# Reading a minibinder interface on a Thiothrix peptidylprolyl isomerase

This site on a peptidylprolyl isomerase from Thiothrix posed a mixed chemical problem. Greasy and aromatic side chains lay beside acidic loops and exposed backbone, so a binder had to cover nonpolar surface without stranding polar groups that would otherwise bond to water.

Target sequence: MTASPEKVAAGKVVQFTYRIADRHGEIMEQVDLPLSMVFMRHNRLYDVVEKALVGCRVGDEVSVDVPAVDGAWGEADADLILVQDIEHVPPPYRKIGAEAQFQSENGEIKTFRVTSVTEDSVTLDGNHPFAGQTMTFHVKVIAIRDASKDELLHGIESGAPTDFGNTTIH

Starting binder, 80 residues: QKEEWKEKLLEALKKLKEEGDDFEKLESKNIQVLIIINGGRVFVYLYNPKTGKFILKIFDFSDDVEDIVEKISEWYAELQ

Predicted structure:
């Protein structure tokens, strides 16, 4: 365990919390129970977020904009937006938030969520909820320590109960 | 009867593919079939209002139309 003057750098295990906000500042995802990572192994945070943490100390918070091209969510695909006359849409899918799960031939499921209902039309959107958006990552450093030889070799932190069901951060 | 349905379905799919239409609706014996073309993809919705059951499928429209007819016909039969 290293002292609190330690700085985030390669060779460290960093414990952190995060929030992800959309373009309007609405929090779309939040983790309050700290996660740990072997720093610069890019298996918990996106590269641009990890780079922003370099040199941070315990208690520091960074805010990093991650454009869609750098995120796993990607750009919006207009071909995944269906606008249909409401009379053509089956009744279960005429309300905002309804989900239509289309199955492809290889068994994969593509979920289309109803995002708009007007008097005359229904819009279904098959894109990732973050698609096409720049998302703001707010990351707070909770603890920093030297990584052990085994942690560096494997790139996986040990001794910390902070792996929240193997959740991968965007 | 059954062959007439398949002929109508084949005709509808050819119309969508060849004429650039983006929507067709077919109905036979309590089953509604909606076919939507968007972005080179085919979205198929089959609905039986008597049972409330439905089947939703998505394909690339580059597939053999006759194969698509057979698949939709199988799903149609499942909803009977």
């Amino acid at each position: 365990m290293t002292a609190s003057p330690e700085k985030v750098a390669a060779g460290k295990v960093v414990q952190f919390t995060y929030r992800i906000a959309d373009r309007h500042g609405e929090i779309m995802e939040q983790v309050d129970l700290p996660l740990s990572m072997v720093f610069m192994r890019h298996n918990r945070l996106y590269d641009v977020v990890e780079k922003a943490l370099v040199g941070c100390r315990v208690g520091d918070e960074v805010s990093v904009d991650v454009p869609a091209v750098d995120g796993a969510w990607g750009e919006a695909d207009a071909d995944l937006i269906l606008v249909q006359d409401i009379e053509h849409v089956p009744p279960p899918y005429r309300k905002i938030g309804a989900e239509a799960q289309f199955q492809s031939e290889n068994g994969e499921i593509k979920t289309f969520r109803v995002t708009s209902v007007t008097e005359d039309s229904v819009t279904l959107d098959g894109n990732h909820p973050f698609a096409g958006q720049t998302m703001t990552f707010h990351v707070k450093v909770i603890a920093i320590r030297d990584a052990s030889k085994d942690e560096l070799l494997h790139g996986i932190e040990s001794g910390a109960p902070t792996d929240f069901g193997n959740t991968t951060i965007h | 009867q059954k062959e007439e349905w398949k002929e109508k379905l084949l005709e509808a799919l050819k119309k969508l593919k060849e004429e650039g239409d983006d929507f067709e609706k077919l109905e036979s014996k309590n089953i509604q079939v909606l076919i939507i073309i968007n972005g080179g993809r085919v979205f198929v919705y089959l609905y039986n209002p008597k049972t409330g059951k439905f089947i939703l499928k998505i394909f690339d429209f580059s597939d053999d139309v006759e194969d698509i007819v057979e698949k939709i016909s199988e799903w149609y039969a499942e909803l009977q």

All structures and changes in binding were computed, not measured. Each round applied one or more swaps to the working design, the best binder up to that point, and was judged against it.

## Round 1: p.Arg41Lys

The bottom line on p.Arg41Lys was poorer predicted binding. Binder Arg41, on strand 3, had only grazed target Asp77, Asp79 and Leu80. Lysine kept the positive charge, but the complex could not be modelled with confidence, and such light contacts did not explain why.

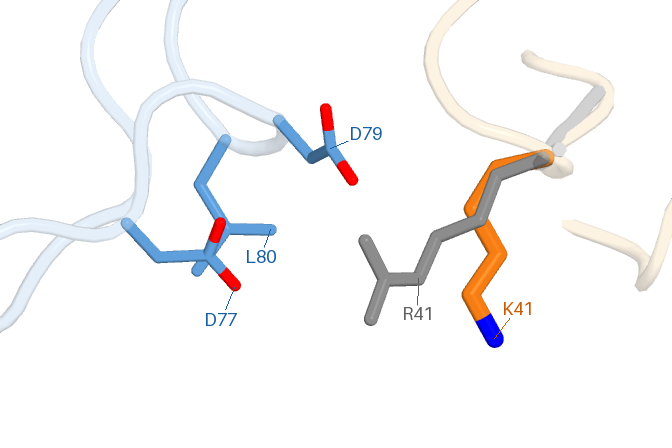
The p.Arg41Lys swap near target Asp77, Asp79 and Leu80, with the old side chain gray, the new one orange and target residues blue. In every panel, a dashed line is a polar contact in that particular model; the text goes by what most predictions agree on, which may be fewer bonds.

## Round 2: p.Phe43Val

After p.Phe43Val, the binder showed a large loss in predicted affinity. The strand 3 phenylalanine had rested against target Leu82, Phe102 and Phe112, whereas the valine variant had no reliable placement. A short, branched side chain probably could not span this hydrophobic patch.

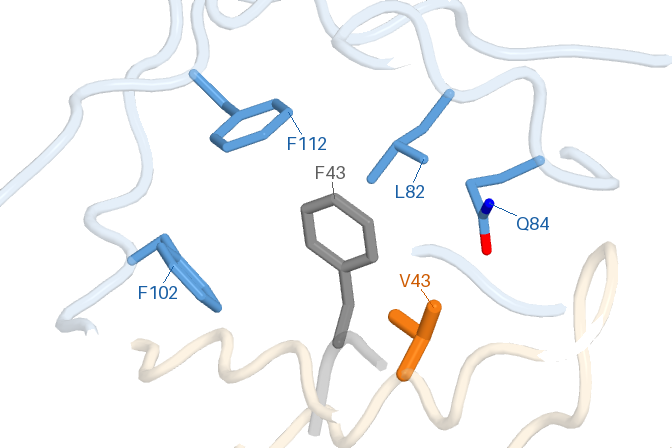
The p.Phe43Val swap with target Leu82, Gln84, Phe102 and Phe112.

## Round 3: p.Asn38Lys

The sequence containing p.Asn38Lys was predicted to bind more tightly and became the working design. On strand 2, asparagine had hydrogen-bonded to the backbone of target Asp79 and Ile81 and touched Leu82. Lysine kept the Ile81 bond and Leu82 contact while lying against Asp79, and binder Tyr45 gained contact with target Phe102. A long carbon chain with a positive tip plausibly suited this meeting of greasy and acidic surface.

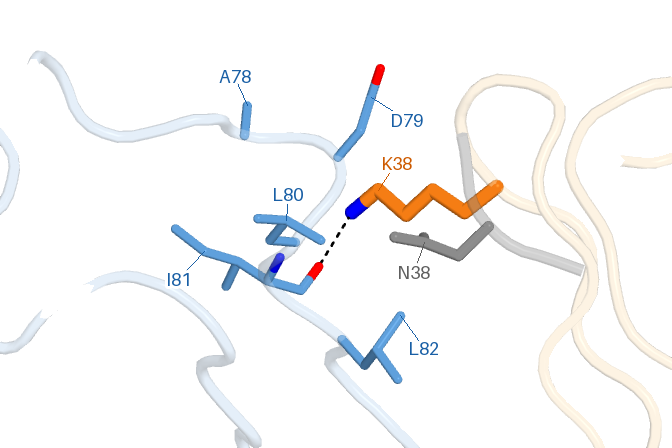
The p.Asn38Lys swap beside target Ala78 through Leu82.

## Round 4: p.Tyr47Phe/p.Lys57Thr/p.Phe59Arg

The p.Tyr47Phe/p.Lys57Thr/p.Phe59Arg variant fell far short of the working design in predicted binding. Binder Tyr47 had brushed target Pro90, while on strand 4 Lys57 had hydrogen-bonded to target Gln103 and Phe59 had leaned on Glu105. No dependable model of the complex emerged, and the loss could not be assigned to any one swap.

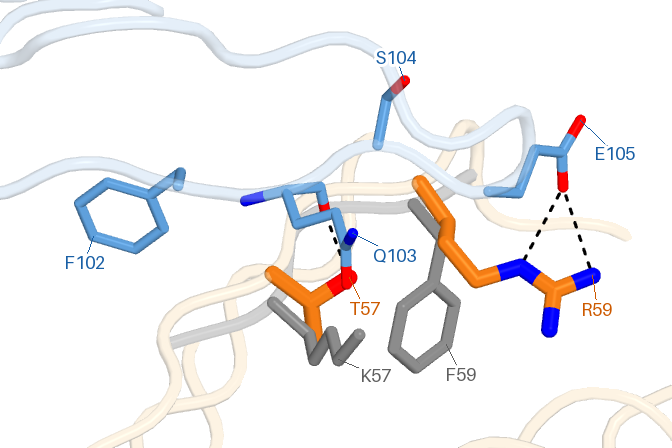
The p.Lys57Thr/p.Phe59Arg swaps with target Phe102 through Glu105.

## Round 5: p.Ile58Leu

Applied to this binder, p.Ile58Leu yielded about the same predicted affinity, so isoleucine stayed. Both residues made the backbone hydrogen bond between strand 4 and target Gln103. Leucine traded contacts with target Phe102 and Ser104 for one with Lys110, suggesting that a similar hydrophobic side chain could settle differently at little cost.

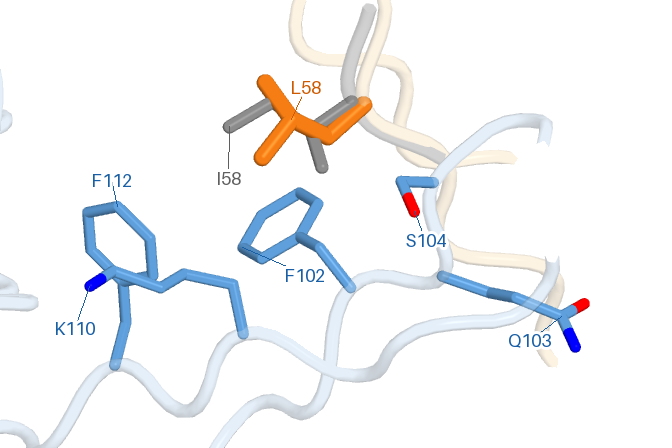
The p.Ile58Leu swap with target Phe102, Gln103, Ser104, Lys110 and Phe112.

## Round 6: p.Lys38Leu

With p.Lys38Leu, predicted binding deteriorated sharply. Leucine still touched target Asp79 but lost the Leu82 contact and the bond to the Ile81 backbone. Unlike asparagine and lysine, its side chain could not donate a hydrogen bond, a likely reason for the drop.

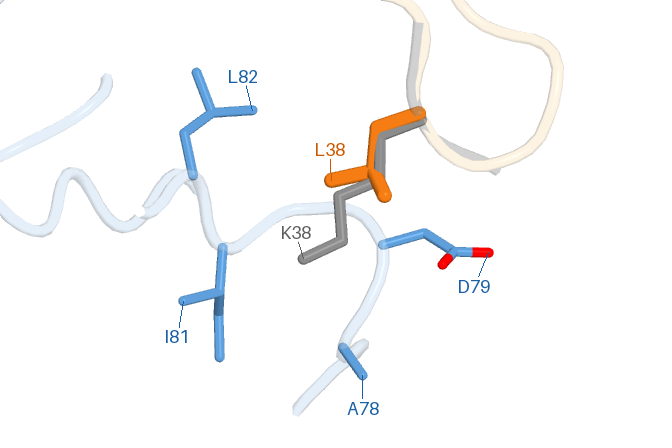
The p.Lys38Leu swap with target Ala78, Asp79, Ile81 and Leu82.

## Round 7: p.Ile36His/p.Arg41His/p.Lys57Phe

The verdict on p.Ile36His/p.Arg41His/p.Lys57Phe was much poorer predicted binding. On strand 2, His36 replaced packing against target Leu82 and Gln84 with a hydrogen bond to Gln84. Binder His41 touched target Asp79 but lacked the salt bridge to Asp77 that arginine made in the working design, and binder Phe57 met target Gln103 without bonding to it.

Binder Tyr45 also left target Pro90 to touch and hydrogen-bond to Gln84, while binder Lys38 lost its packing on target Asp79 and Leu82. The new bonds apparently could not offset the combined losses.

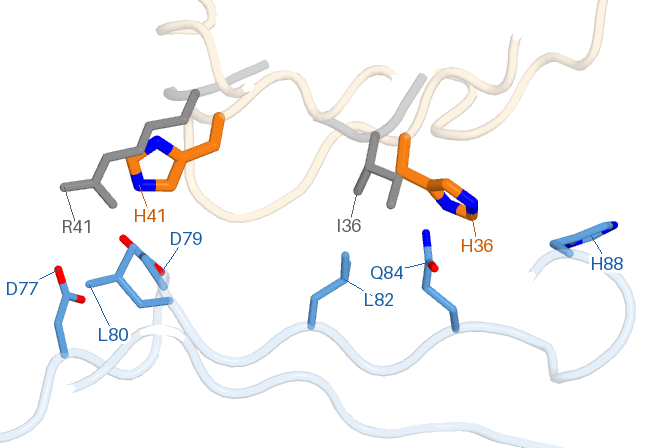
The p.Ile36His/p.Arg41His swaps with target Asp77, Asp79, Leu80, Leu82, Gln84 and His88.

## Round 8: p.Ile36Lys

After p.Ile36Lys, the binder showed a loss in predicted affinity. Lysine kept contact with target Leu82 but not Gln84. As in the previous round, binder Lys38 lost target Leu82 and binder Tyr45 lost target Pro90, hinting that a larger, polar residue here unsettled its neighbors.

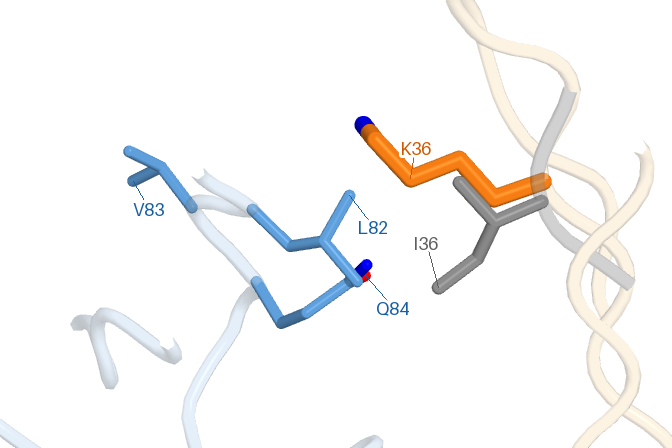
The p.Ile36Lys swap beside target Leu82, Val83 and Gln84.

## Round 9: p.Asp60Met

The sequence containing p.Asp60Met bound with roughly unchanged tightness in the predictions and was not adopted. The strand 4 aspartate had scarcely reached target Glu105, and methionine found no lasting partner. The position seemed too peripheral for its charge to matter much.

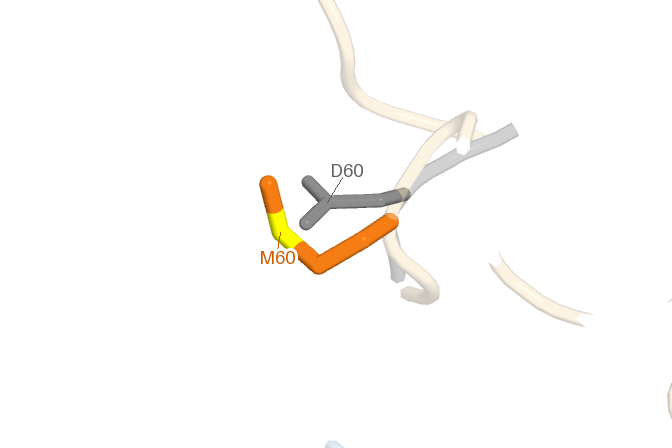
The p.Asp60Met swap, with no target residue close enough to draw.

## Round 10: p.Ile58Ser

The p.Ile58Ser variant's predicted binding badly underperformed the working design's. Serine preserved the backbone bond to target Gln103 but lost the packing against Phe102 and Ser104 and, unlike leucine, found no substitute. Backbone pairing apparently needed support from a nonpolar side chain.

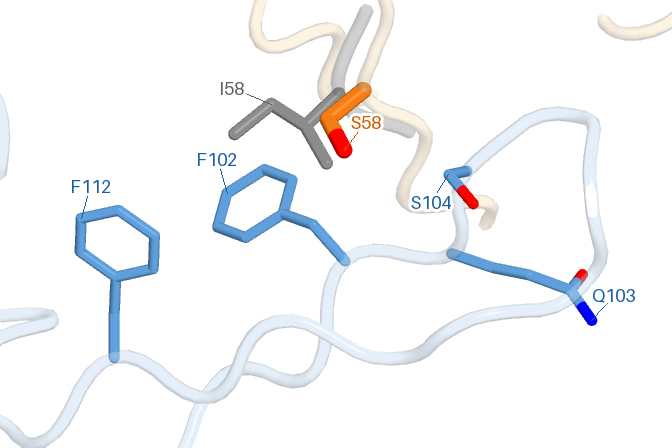
The p.Ile58Ser swap with target Phe102, Gln103, Ser104 and Phe112.

## Round 11: p.Lys57Asn

The p.Lys57Asn swap yielded a looser predicted binder. Asparagine touched target Gln103 but made no hydrogen bond to it, perhaps for lack of reach. Binder Lys71 also lost its salt bridge with target Glu105, and a new contact between binder Arg41 and target Leu80 apparently did not compensate.

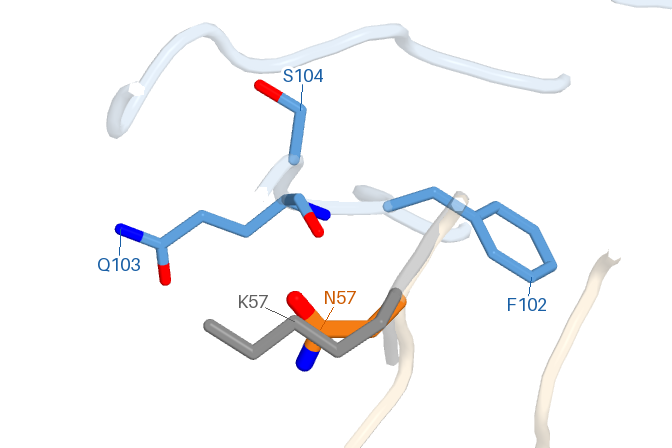
The p.Lys57Asn swap beside target Phe102, Gln103 and Ser104.

## Round 12: p.Lys71Tyr

With p.Lys71Tyr, predicted binding declined. From helix 2, lysine had formed a salt bridge with target Glu105, which tyrosine merely rested against. Binder Tyr45 also lost contact with target Phe102. A neutral ring was probably a poorer partner for the carboxylate than a positive charge.

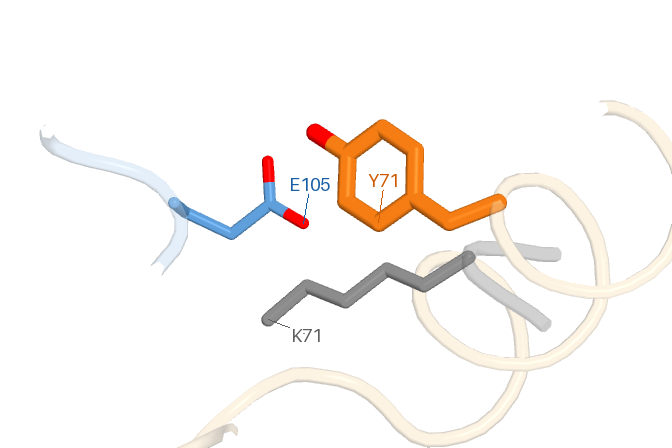
The p.Lys71Tyr swap with target Glu105.

## Round 13: p.Lys25Phe

The bottom line on p.Lys25Phe was improved predicted binding, and the swap joined Lys38 in the working design. This strand 1 position touched target His88 both before and after, so the contacts alone did not explain the gain. A flat, rigid ring may have covered the histidine better than a flexible, charged chain.

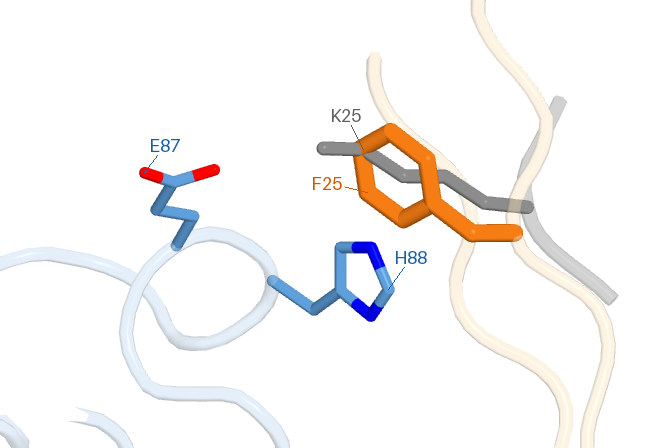
The p.Lys25Phe swap beside target Glu87 and His88.

## Round 14: p.Ile58Glu

After p.Ile58Glu, the binder showed lower predicted affinity. Glutamate held the backbone bond to target Gln103 but lost the Phe102 and Ser104 contacts. Binder Lys38 also lost a bond to the target Ala78 backbone that it made in the working design. As with serine, a polar group seemed a poor replacement for nonpolar packing, though the penalty was milder.

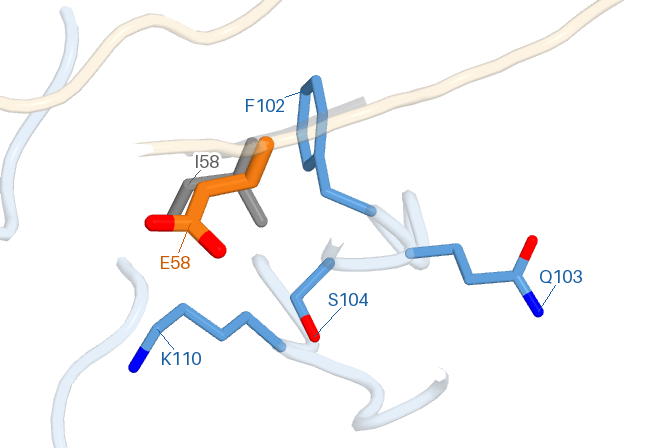
The p.Ile58Glu swap with target Phe102, Gln103, Ser104 and Lys110.

## Round 15: p.Glu18Asn/p.Ile58Glu/p.Asp63Leu

The sequence containing p.Glu18Asn/p.Ile58Glu/p.Asp63Leu was predicted to bind more loosely. Binder positions 18, on helix 1, and 63, in a loop, had no persistent target contact before or after. The lost contacts matched those of the previous round, so Glu58 was the likely cause, and the added swaps brought no rescue.

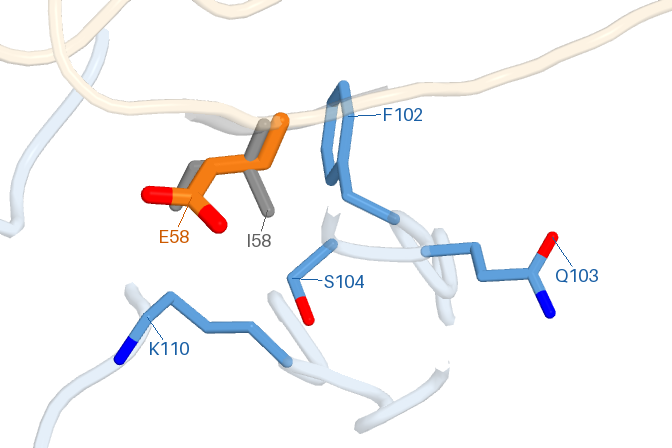
The p.Ile58Glu swap in this variant, with target Phe102, Gln103, Ser104 and Lys110.

## Round 16: p.Phe25Asn/p.Phe43Ile/p.Val44Trp

The p.Phe25Asn/p.Phe43Ile/p.Val44Trp variant trailed the working design by far in predicted binding, and its placement was uncertain. It removed the rings facing target His88 and the Leu82, Phe102 and Phe112 patch. It also added bulk at binder position 44, which had only skimmed target Phe102. Any of these changes could have contributed.

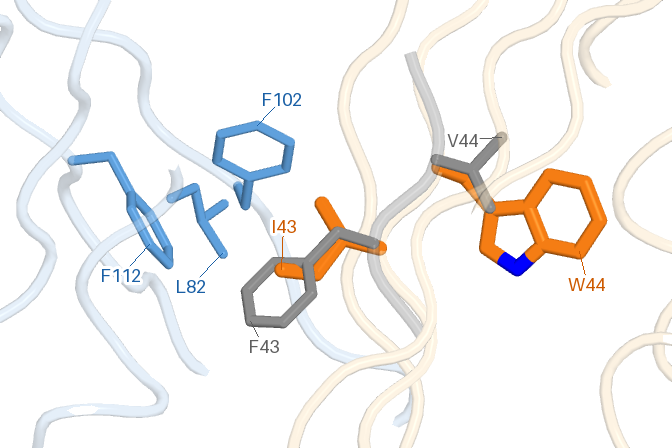
The p.Phe43Ile/p.Val44Trp swaps with target Leu82, Phe102 and Phe112.

## Round 17: p.Phe43Val/p.Tyr45Asn/p.Lys57Trp

Together, p.Phe43Val/p.Tyr45Asn/p.Lys57Trp yielded a much looser predicted binder, with no trustworthy model of the complex. Valine at binder position 43 had already been very costly alone. The other swaps removed the strand 3 ring lying against target Pro90 and Phe102 and the lysine bonded to target Gln103, but their shares of the loss were unknown.

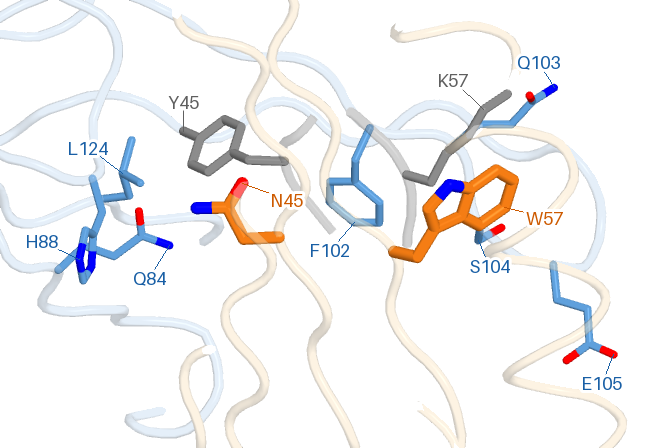
The p.Tyr45Asn/p.Lys57Trp swaps with target Gln84, His88, Phe102 through Glu105, and Leu124.

## Round 18: p.Ile36Val/p.Phe43Tyr/p.Tyr45Met

With p.Ile36Val/p.Phe43Tyr/p.Tyr45Met, predicted binding improved, and all three swaps entered the working design. Binder Val36 kept target Gln84 but gave up Leu82, while binder Tyr43 preserved the aromatic contacts with target Leu82, Phe102 and Phe112. Binder Met45 retained target Pro90 and Phe102 and added Tyr93. Its flexible chain may have fitted well among these rings, but no swap was tested alone.

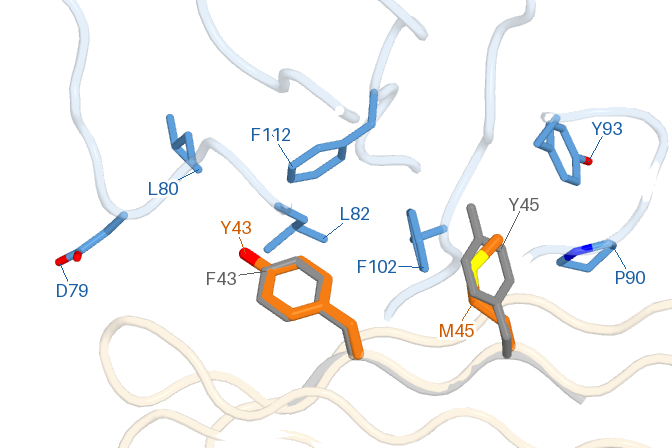
The p.Phe43Tyr/p.Tyr45Met swaps with target Asp79, Leu80, Leu82, Pro90, Tyr93, Phe102 and Phe112.

## The resulting design

The best design overall carried p.Lys25Phe/p.Ile36Val/p.Asn38Lys/p.Phe43Tyr/p.Tyr45Met. It was predicted to bind far better than the starting binder, and its interface was modelled with confidence.

Final sequence: QKEEWKEKLLEALKKLKEEGDDFEFLESKNIQVLIVIKGGRVYVMLYNPKTGKFILKIFDFSDDVEDIVEKISEWYAELQ

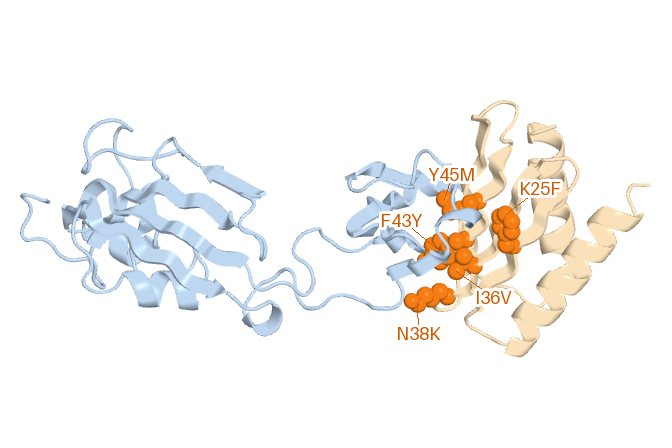
The whole final complex, with the target pale blue, the binder pale orange and side chains that differ from the start as orange spheres.

## What this target wants from a binder

The predictions favored a hydrophobic center, with an aromatic ring at binder position 43 against target Leu82, Phe102 and Phe112. Around it, they favored phenylalanine at 25 beside target His88 and, as part of a combination, valine at 36 by target Gln84 and methionine at 45 among target Pro90, Tyr93 and Phe102.

Binder strand 4 paired with target Gln103 through the backbones of Leu56 and Ile58, and position 58 did best with isoleucine or leucine. Binder Leu34, Tyr47, Phe54, Leu56 and Phe59 added packing, though none was varied alone.

At the polar margins, the predictions favored long, positive binder side chains: Lys38 for the target backbone at Ala78 and Ile81, Lys57 for target Gln103, Lys71 for target Glu105, and arginine over lysine at 41 near the acidic loop. They disfavored small branched residues at 43, polar residues at 36 or 58, and swaps that gave up the hydrogen bonds at 38 and 57 or the salt bridge at 71.